Nanobody mutations at a helix-and-loop site on a thermonuclease family protein

A phenylalanine on a helix is the only aromatic residue in this site on a thermonuclease family protein from Roseobacteraceae. Small aliphatic and polar residues surround it. All structures and binding effects described here are predicted by computation, and none is measured in the laboratory.

Target sequence: MVDGDTLWLGRIKVRLNGIDAPERGQPRFAAATRALRDVTRGQVVTRRLNGEKSYDRYIGSCFVGSVDVAAFVIASGNALDCARYSGGRYRSLETQEARRYITQAPYC

Starting nanobody sequence: QVQLVESGGGLVQPGRSLRLSCAASGYSYRYNLMAWYRQAPGKQRELVASILSSGGTNYADSVKGRFTISRDNGKNTVYLQMNSLKPEDTAVYYCNVNVLTYWGQGTQVTVSS

Folding the sequences together gives this model.
Amino acid sequence: MVDGDTLWLGRIKVRLNGIDAPERGQPRFAAATRALRDVTRGQVVTRRLNGEKSYDRYIGSCFVGSVDVAAFVIASGNALDCARYSGGRYRSLETQEARRYITQAPYC
Amino acid sequence: QVQLVESGGGLVQPGRSLRLSCAASGYSYRYNLMAWYRQAPGKQRELVASILSSGGTNYADSVKGRFTISRDNGKNTVYLQMNSLKPEDTAVYYCNVNVLTYWGQGTQVTVSS
Repeated sequence: MVDGDTLWLGRIKVRLNGIDAPERGQPRFAAATRALRDVTRGQVVTRRLNGEKSYDRYIGSCFVGSVDVAAFVIASGNALDCARYSGGRYRSLETQEARRYITQAPYC
Repeated sequence: QVQLVESGGGLVQPGRSLRLSCAASGYSYRYNLMAWYRQAPGKQRELVASILSSGGTNYADSVKGRFTISRDNGKNTVYLQMNSLKPEDTAVYYCNVNVLTYWGQGTQVTVSS
């Protein structure tokens, strides 16, 4: 695991599109990282990449079964929807505590 | 196939309590997060409370201090103890596991004076 919105799948790194997870040094960084690890650990993770790449990361979505792992991290109280890139897709999953403790990145 | 069966709803007077239960079965992945959502007429479905398998909880501000979520990991069952019920709590309550897109039938809670 890399952090709450980025994970290794084999030899590639995937940045989860449309989610704004805490950066290293911000509140709930460790919790978001753990949430992503816990939902993916030991599971078959499928990917749907959108063709974009940022540095060493591919951009897309990842799933365990039918569960969108970004949706899971947000619903666990550990990240926010990034509406600029999600179109608001995860907004309803945000917890009120996450909104209180997580400062959204300005590009969202 | 996944089954989510909510129960425990009913019609109660303001200030009373209800306890909701949801039994989950047929899901072949870990039950990392269990949650209760509600949907009132004309409104979007909203998160009420959630609980991680590790015990961490989240509550909507409107229910904090009145509702308590709990889970029995051995039975894959999540509960919602709803105290001091208000008319604003009237809704169909749905449980969910790991933010699945599948939803059960829900259980109706009606708080009416």

Residues are numbered sequentially along each chain, not by an antibody scheme. In the starting model, nanobody N32, L33 and N98 lie against that phenylalanine, target F72. Nanobody R30 hydrogen-bonds to the backbone of target D38 and R41, while V99 and L100 in CDR3 meet hydrophobic residues near F72. Each variant is made from the best design so far and compared with it.

Variant 1. With L100D and T101A in CDR3, predicted affinity decreases sharply. L100 originally rests on target V67, and T101 makes no lasting contact. The variant cannot be placed on the target with confidence, so its new contacts are unknown. Putting a charge beside a valine may be costly here, but the two mutations cannot be separated.

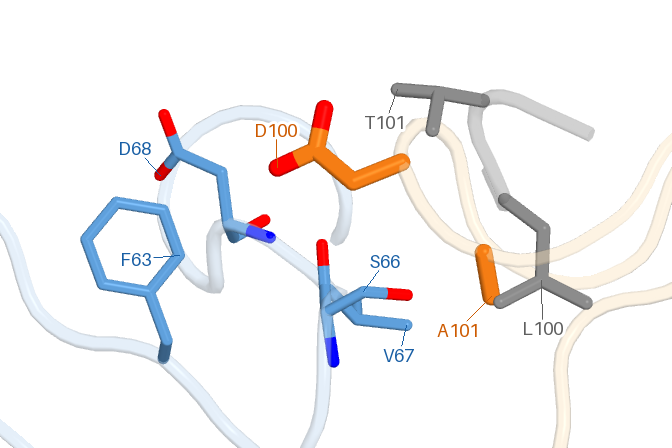
L100D and T101A overlaid on the earlier pose near target S66 and V67, with old side chains gray, new ones orange and target residues blue. The close-ups each come from a single predicted structure, whose polar contacts are dashed; the text goes by what most predictions agree on, which may be fewer bonds.

Variant 2. R30K, N58A and V99Y together score far below the starting design in predicted binding. No reliable pose emerges. The mutations replace R30 with its backbone hydrogen bonds, N58 with its bond to the backbone of target S76, and V99 with its packing against target A71 and L93. Tyrosine may be too bulky at position 99, though any of the three could be responsible.

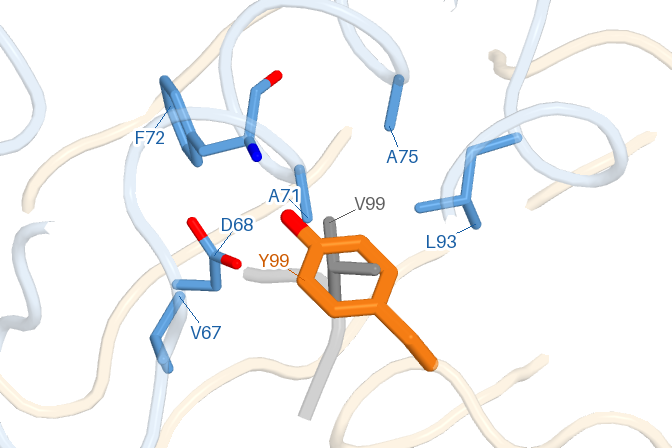
V99Y near target A71, F72, A75 and L93.

Variant 3. Y29F in CDR1 and T57S in CDR2 are expected to hurt binding severely. In the starting design, Y29 lies on target V64 and G65, and T57 only grazes target E97. These conservative changes leave no dependable pose, and the earlier contacts do not explain why.

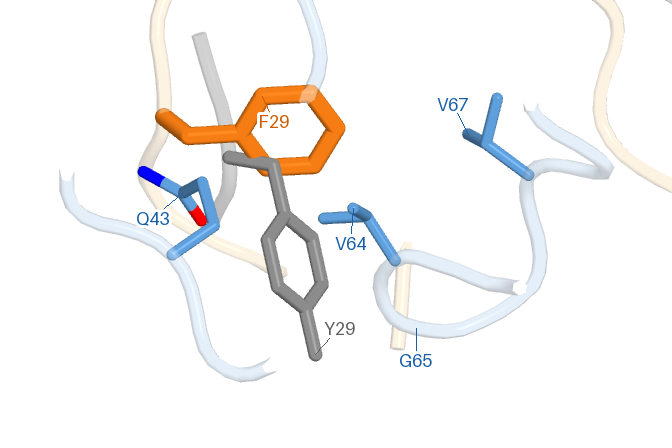
Y29F near target Q43, V64, G65 and V67.

Variant 4. Combining N32L in CDR1 with V99A in CDR3 increases predicted affinity. Where N32 touches only target F72, leucine also reaches target D38 and V39, plausibly filling a largely nonpolar space better than an amide. A99 keeps target A71 but releases L93. Nanobody T101 gains hydrogen bonds to target S66, while the salt bridge from nanobody K64 to target E97 is among the contacts lost. Neither mutation can be credited alone, and both are carried forward.

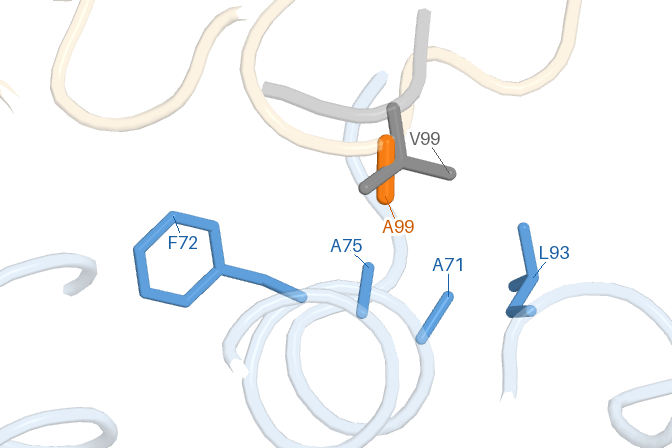
V99A near target A71, F72, A75 and L93.

Variant 5. A99L alone greatly reduces predicted binding. Alanine sits against target A71, whereas the leucine variant has no trustworthy pose. Since valine is accommodated in the starting design and the tyrosine variant also lacks a pose, the space probably admits only small side chains.

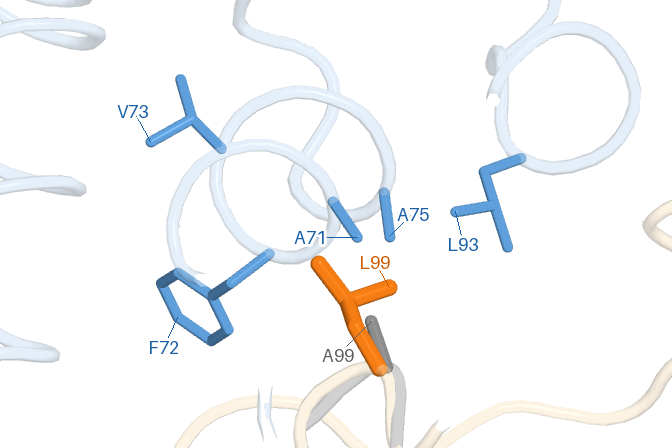
A99L overlaid on the earlier pose near target A71, F72, A75 and L93.

Variant 6. After L33V in CDR1, predicted binding is essentially unchanged. Valine gives up the leucine's contact with target A75 but retains F72 and S76. A shorter branched side chain appears sufficient to cover this patch. The best design so far keeps L33.

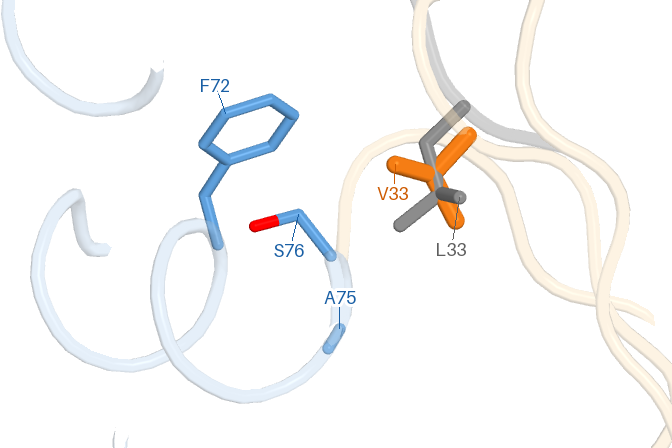
L33V near target F72, A75 and S76.

Variant 7. Y29T and N58Y lower predicted affinity. Threonine loses the contact that Y29 makes with target Q43. In CDR2, Y58 extends the asparagine's contact with target T95 to Q96 and E97, and R30 also gains contacts. The added surface may not compensate for the missing ring at position 29, or Y58 may itself be unfavorable. Neither is retained.

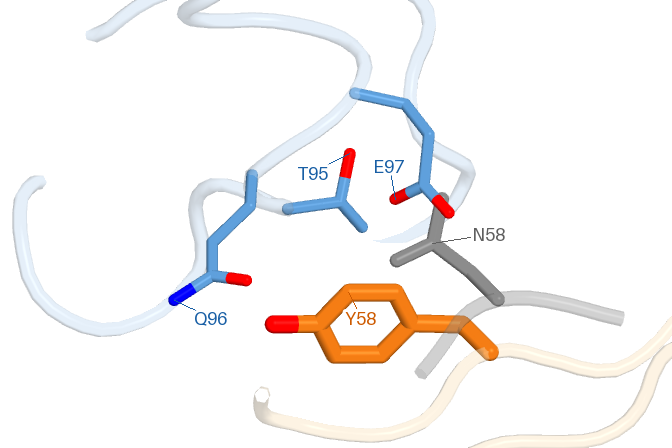
N58Y near target T95, Q96 and E97.

Variant 8. With L100D alone, predicted binding is improved. Aspartate preserves the leucine's packing on target S66 and V67 and adds a hydrogen bond to S66, although nanobody T101 loses its bonds to that residue. A carboxylate seems well suited to this polar loop edge. The same mutation appears in variant 1, so that result probably reflects the accompanying T101A or the different residues at positions 32 and 99. D100 is carried forward.

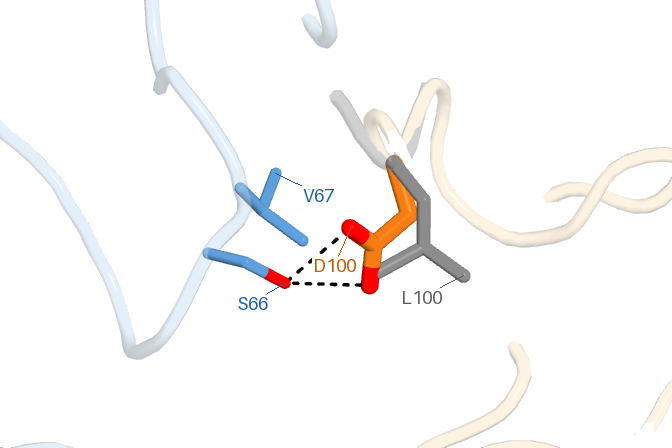
L100D beside target S66 and V67.

Variant 9. T57I in CDR2 leaves predicted affinity about level. Neither threonine nor isoleucine makes a persistent contact with the target, so the added hydrophobic surface apparently has nothing to bury against. T57 stays.

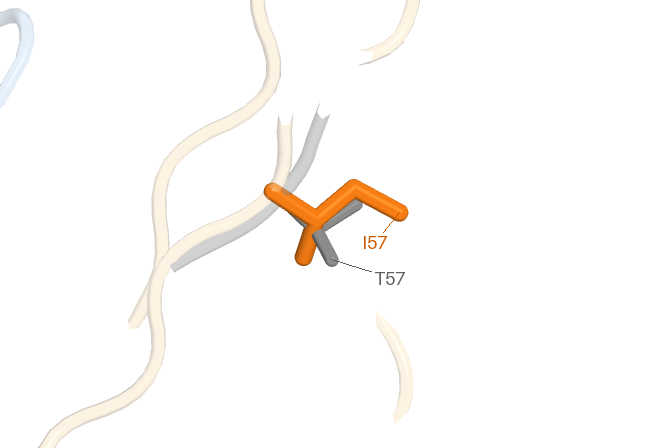
T57I, with no target residue close enough to be drawn.

Variant 10. Y29R, R30H and D100F produce a large decrease in predicted affinity. Y29 no longer supplies its packing on target Q43, V64 and V67, nor R30 its backbone hydrogen bonds, and neither replacement engages the target. F100 touches target S66 without the hydrogen bond or the V67 contact. The pose shifts, and nanobody L32 leaves target V39. With three anchors altered at once, the loss cannot be assigned to one.

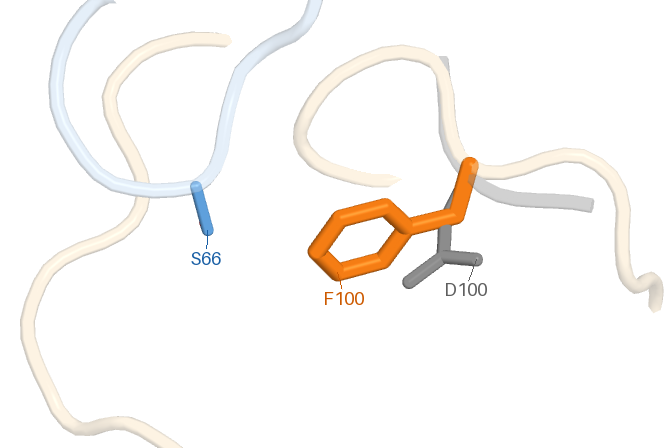
D100F near target S66, with the earlier binder overlaid on the variant's pose.

Variant 11. L33A scores far below the best design so far in predicted binding. Leucine covers target F72 and A75, but the alanine variant adopts a different pose, with A33 against target L93. Given that valine is tolerated, a lone methyl group is probably too small to hold the nanobody on the F72 helix.

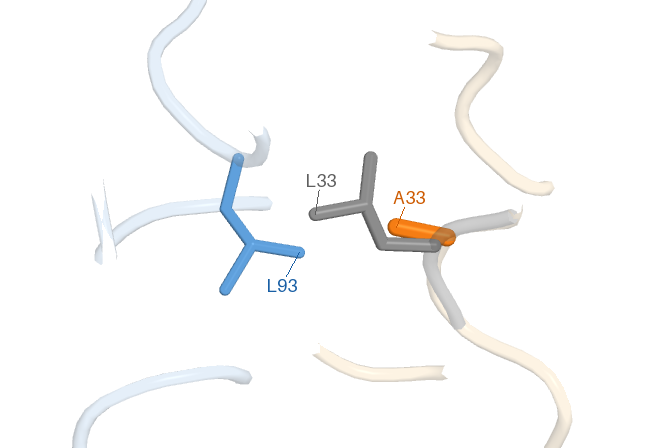
L33A near target L93, with the earlier binder overlaid on the variant's pose.

Variant 12. S28T, G56T and T101A are together expected to help binding. T28 in CDR1 just brushes target Q43, and position 56 in CDR2 remains out of contact. Where T101 only skims target S66, A101 forms a backbone-to-backbone hydrogen bond with it. The smaller side chain may let the two backbones approach, although its contribution is not isolated. All three mutations are carried forward. The design now contains both mutations of variant 1, suggesting that their effect depends on the rest of the nanobody.

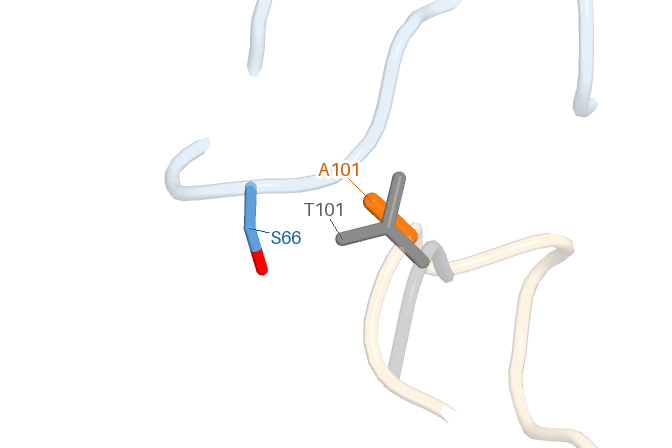
T101A beside target S66.

Variant 13. Predicted affinity decreases with L32Y and Y59Q. Y32 keeps the leucine's contacts with target D38 and F72 but loses V39. It hydrogen-bonds to the D38 backbone while nanobody R30 loses its own bond there, so the new interaction may merely displace an existing one. Position 59 in CDR2 scarcely reaches target Q96 in either form. Both mutations are dropped.

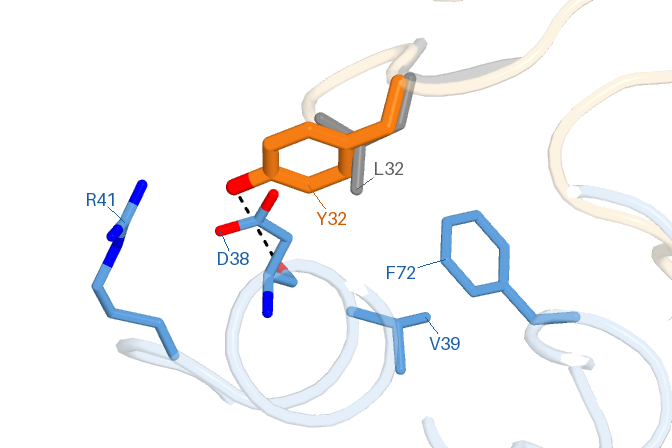
L32Y near target D38, V39, R41 and F72.

Variant 14. L32V and L33F reduce predicted binding substantially. The shorter V32 retains target D38 and F72 but not V39. F33 contacts target F72 and A75, just as leucine does. The lost V39 contact or crowding by the new ring could contribute, but the contacts alone do not account for so large a decrease.

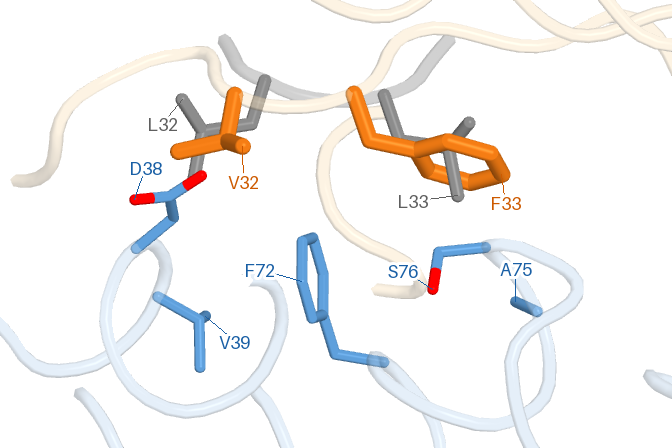
L32V and L33F near target D38, V39, F72 and A75.

Variant 15. With R30K, L32R and D100L, predicted binding falls far below that of the best design so far. K30 keeps the positive charge but not the hydrogen bonds to target D38 and R41, which may require arginine's guanidinium group. R32 bonds to the D38 backbone, yet loses target V39 and places its charge near target R41. L100 only grazes target S66 and V67, and both its predecessor's hydrogen bond and that of A101 are gone. Several losses probably combine.

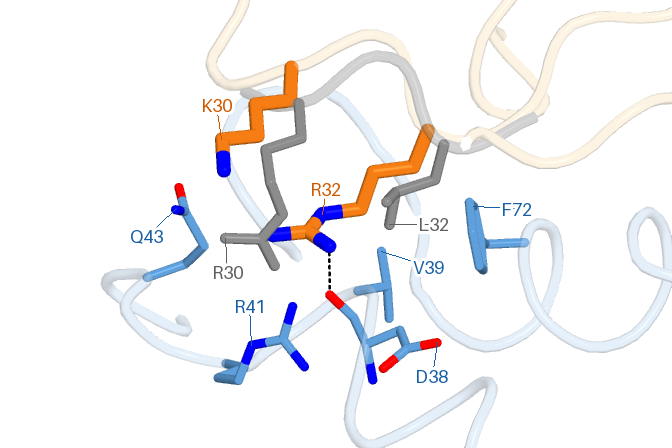
L32R and R30K near target D38, V39, R41 and F72.

Variant 16. Y29R, S50R and D100T are expected to hurt binding considerably. R29 again finds no stable partner, giving up the tyrosine's packing on target V64 and V67. In CDR2, R50 bonds to the backbone of target S76, whereas serine only brushes A75. T100 keeps a hydrogen bond to target S66 but loses the packing on S66 and V67, and the A101 backbone bond disappears. The new polar contact apparently cannot offset these losses.

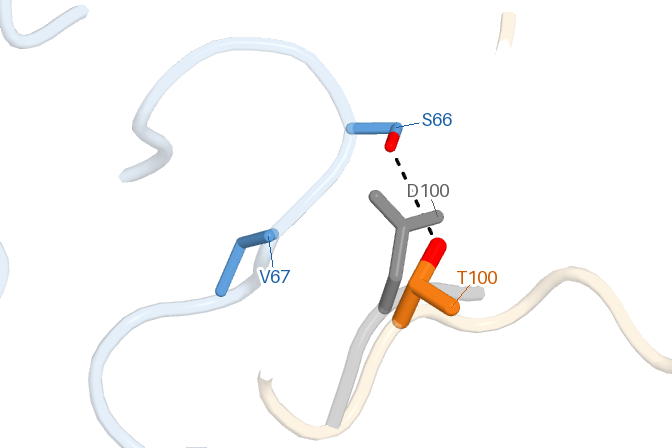
D100T beside target S66 and V67.

The best design overall is variant 12, which carries S28T, N32L, G56T, V99A, L100D and T101A. Its modelled interface is confident, and its predicted binding is far above that of the starting design.

Final nanobody sequence: QVQLVESGGGLVQPGRSLRLSCAASGYTYRYLLMAWYRQAPGKQRELVASILSSGTTNYADSVKGRFTISRDNGKNTVYLQMNSLKPEDTAVYYCNVNADAYWGQGTQVTVSS

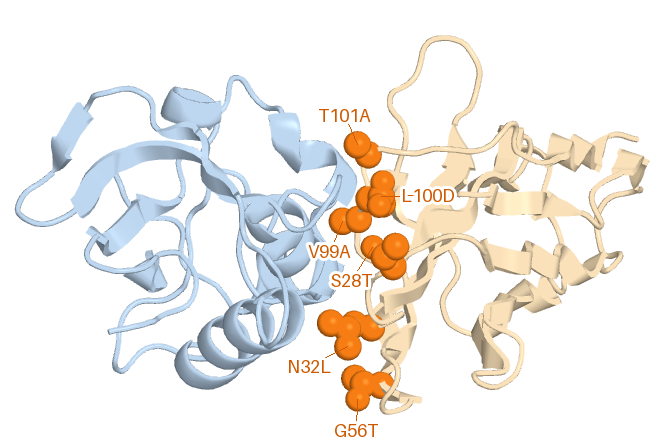
The final complex, with the target pale blue, the nanobody pale orange and side chains that differ from the start as orange spheres.

The predictions favor a closely fitted aliphatic surface around target F72, supported by nanobody N98. Leucine at nanobody position 32 spans target D38, V39 and F72, and every later replacement loses V39. Position 33 suits leucine or valine, while alanine appears too small. Position 99 favors a small residue such as alanine against target A71, and leucine is best avoided there.

At the edges, the predictions favor aspartate at nanobody position 100, which both bonds to target S66 and packs on V67, with A101 pairing with the S66 backbone. They also support keeping Y29 on target V64 and V67 and R30 on the backbone of target D38 and R41, although these two are only changed in combinations. Nanobody Y37, L47, N58 and D61 complete the interface along target L93 to E97. Designs that put arginine at nanobody positions 29 or 32, or trade established packing for new polar contacts, are predicted to bind less well.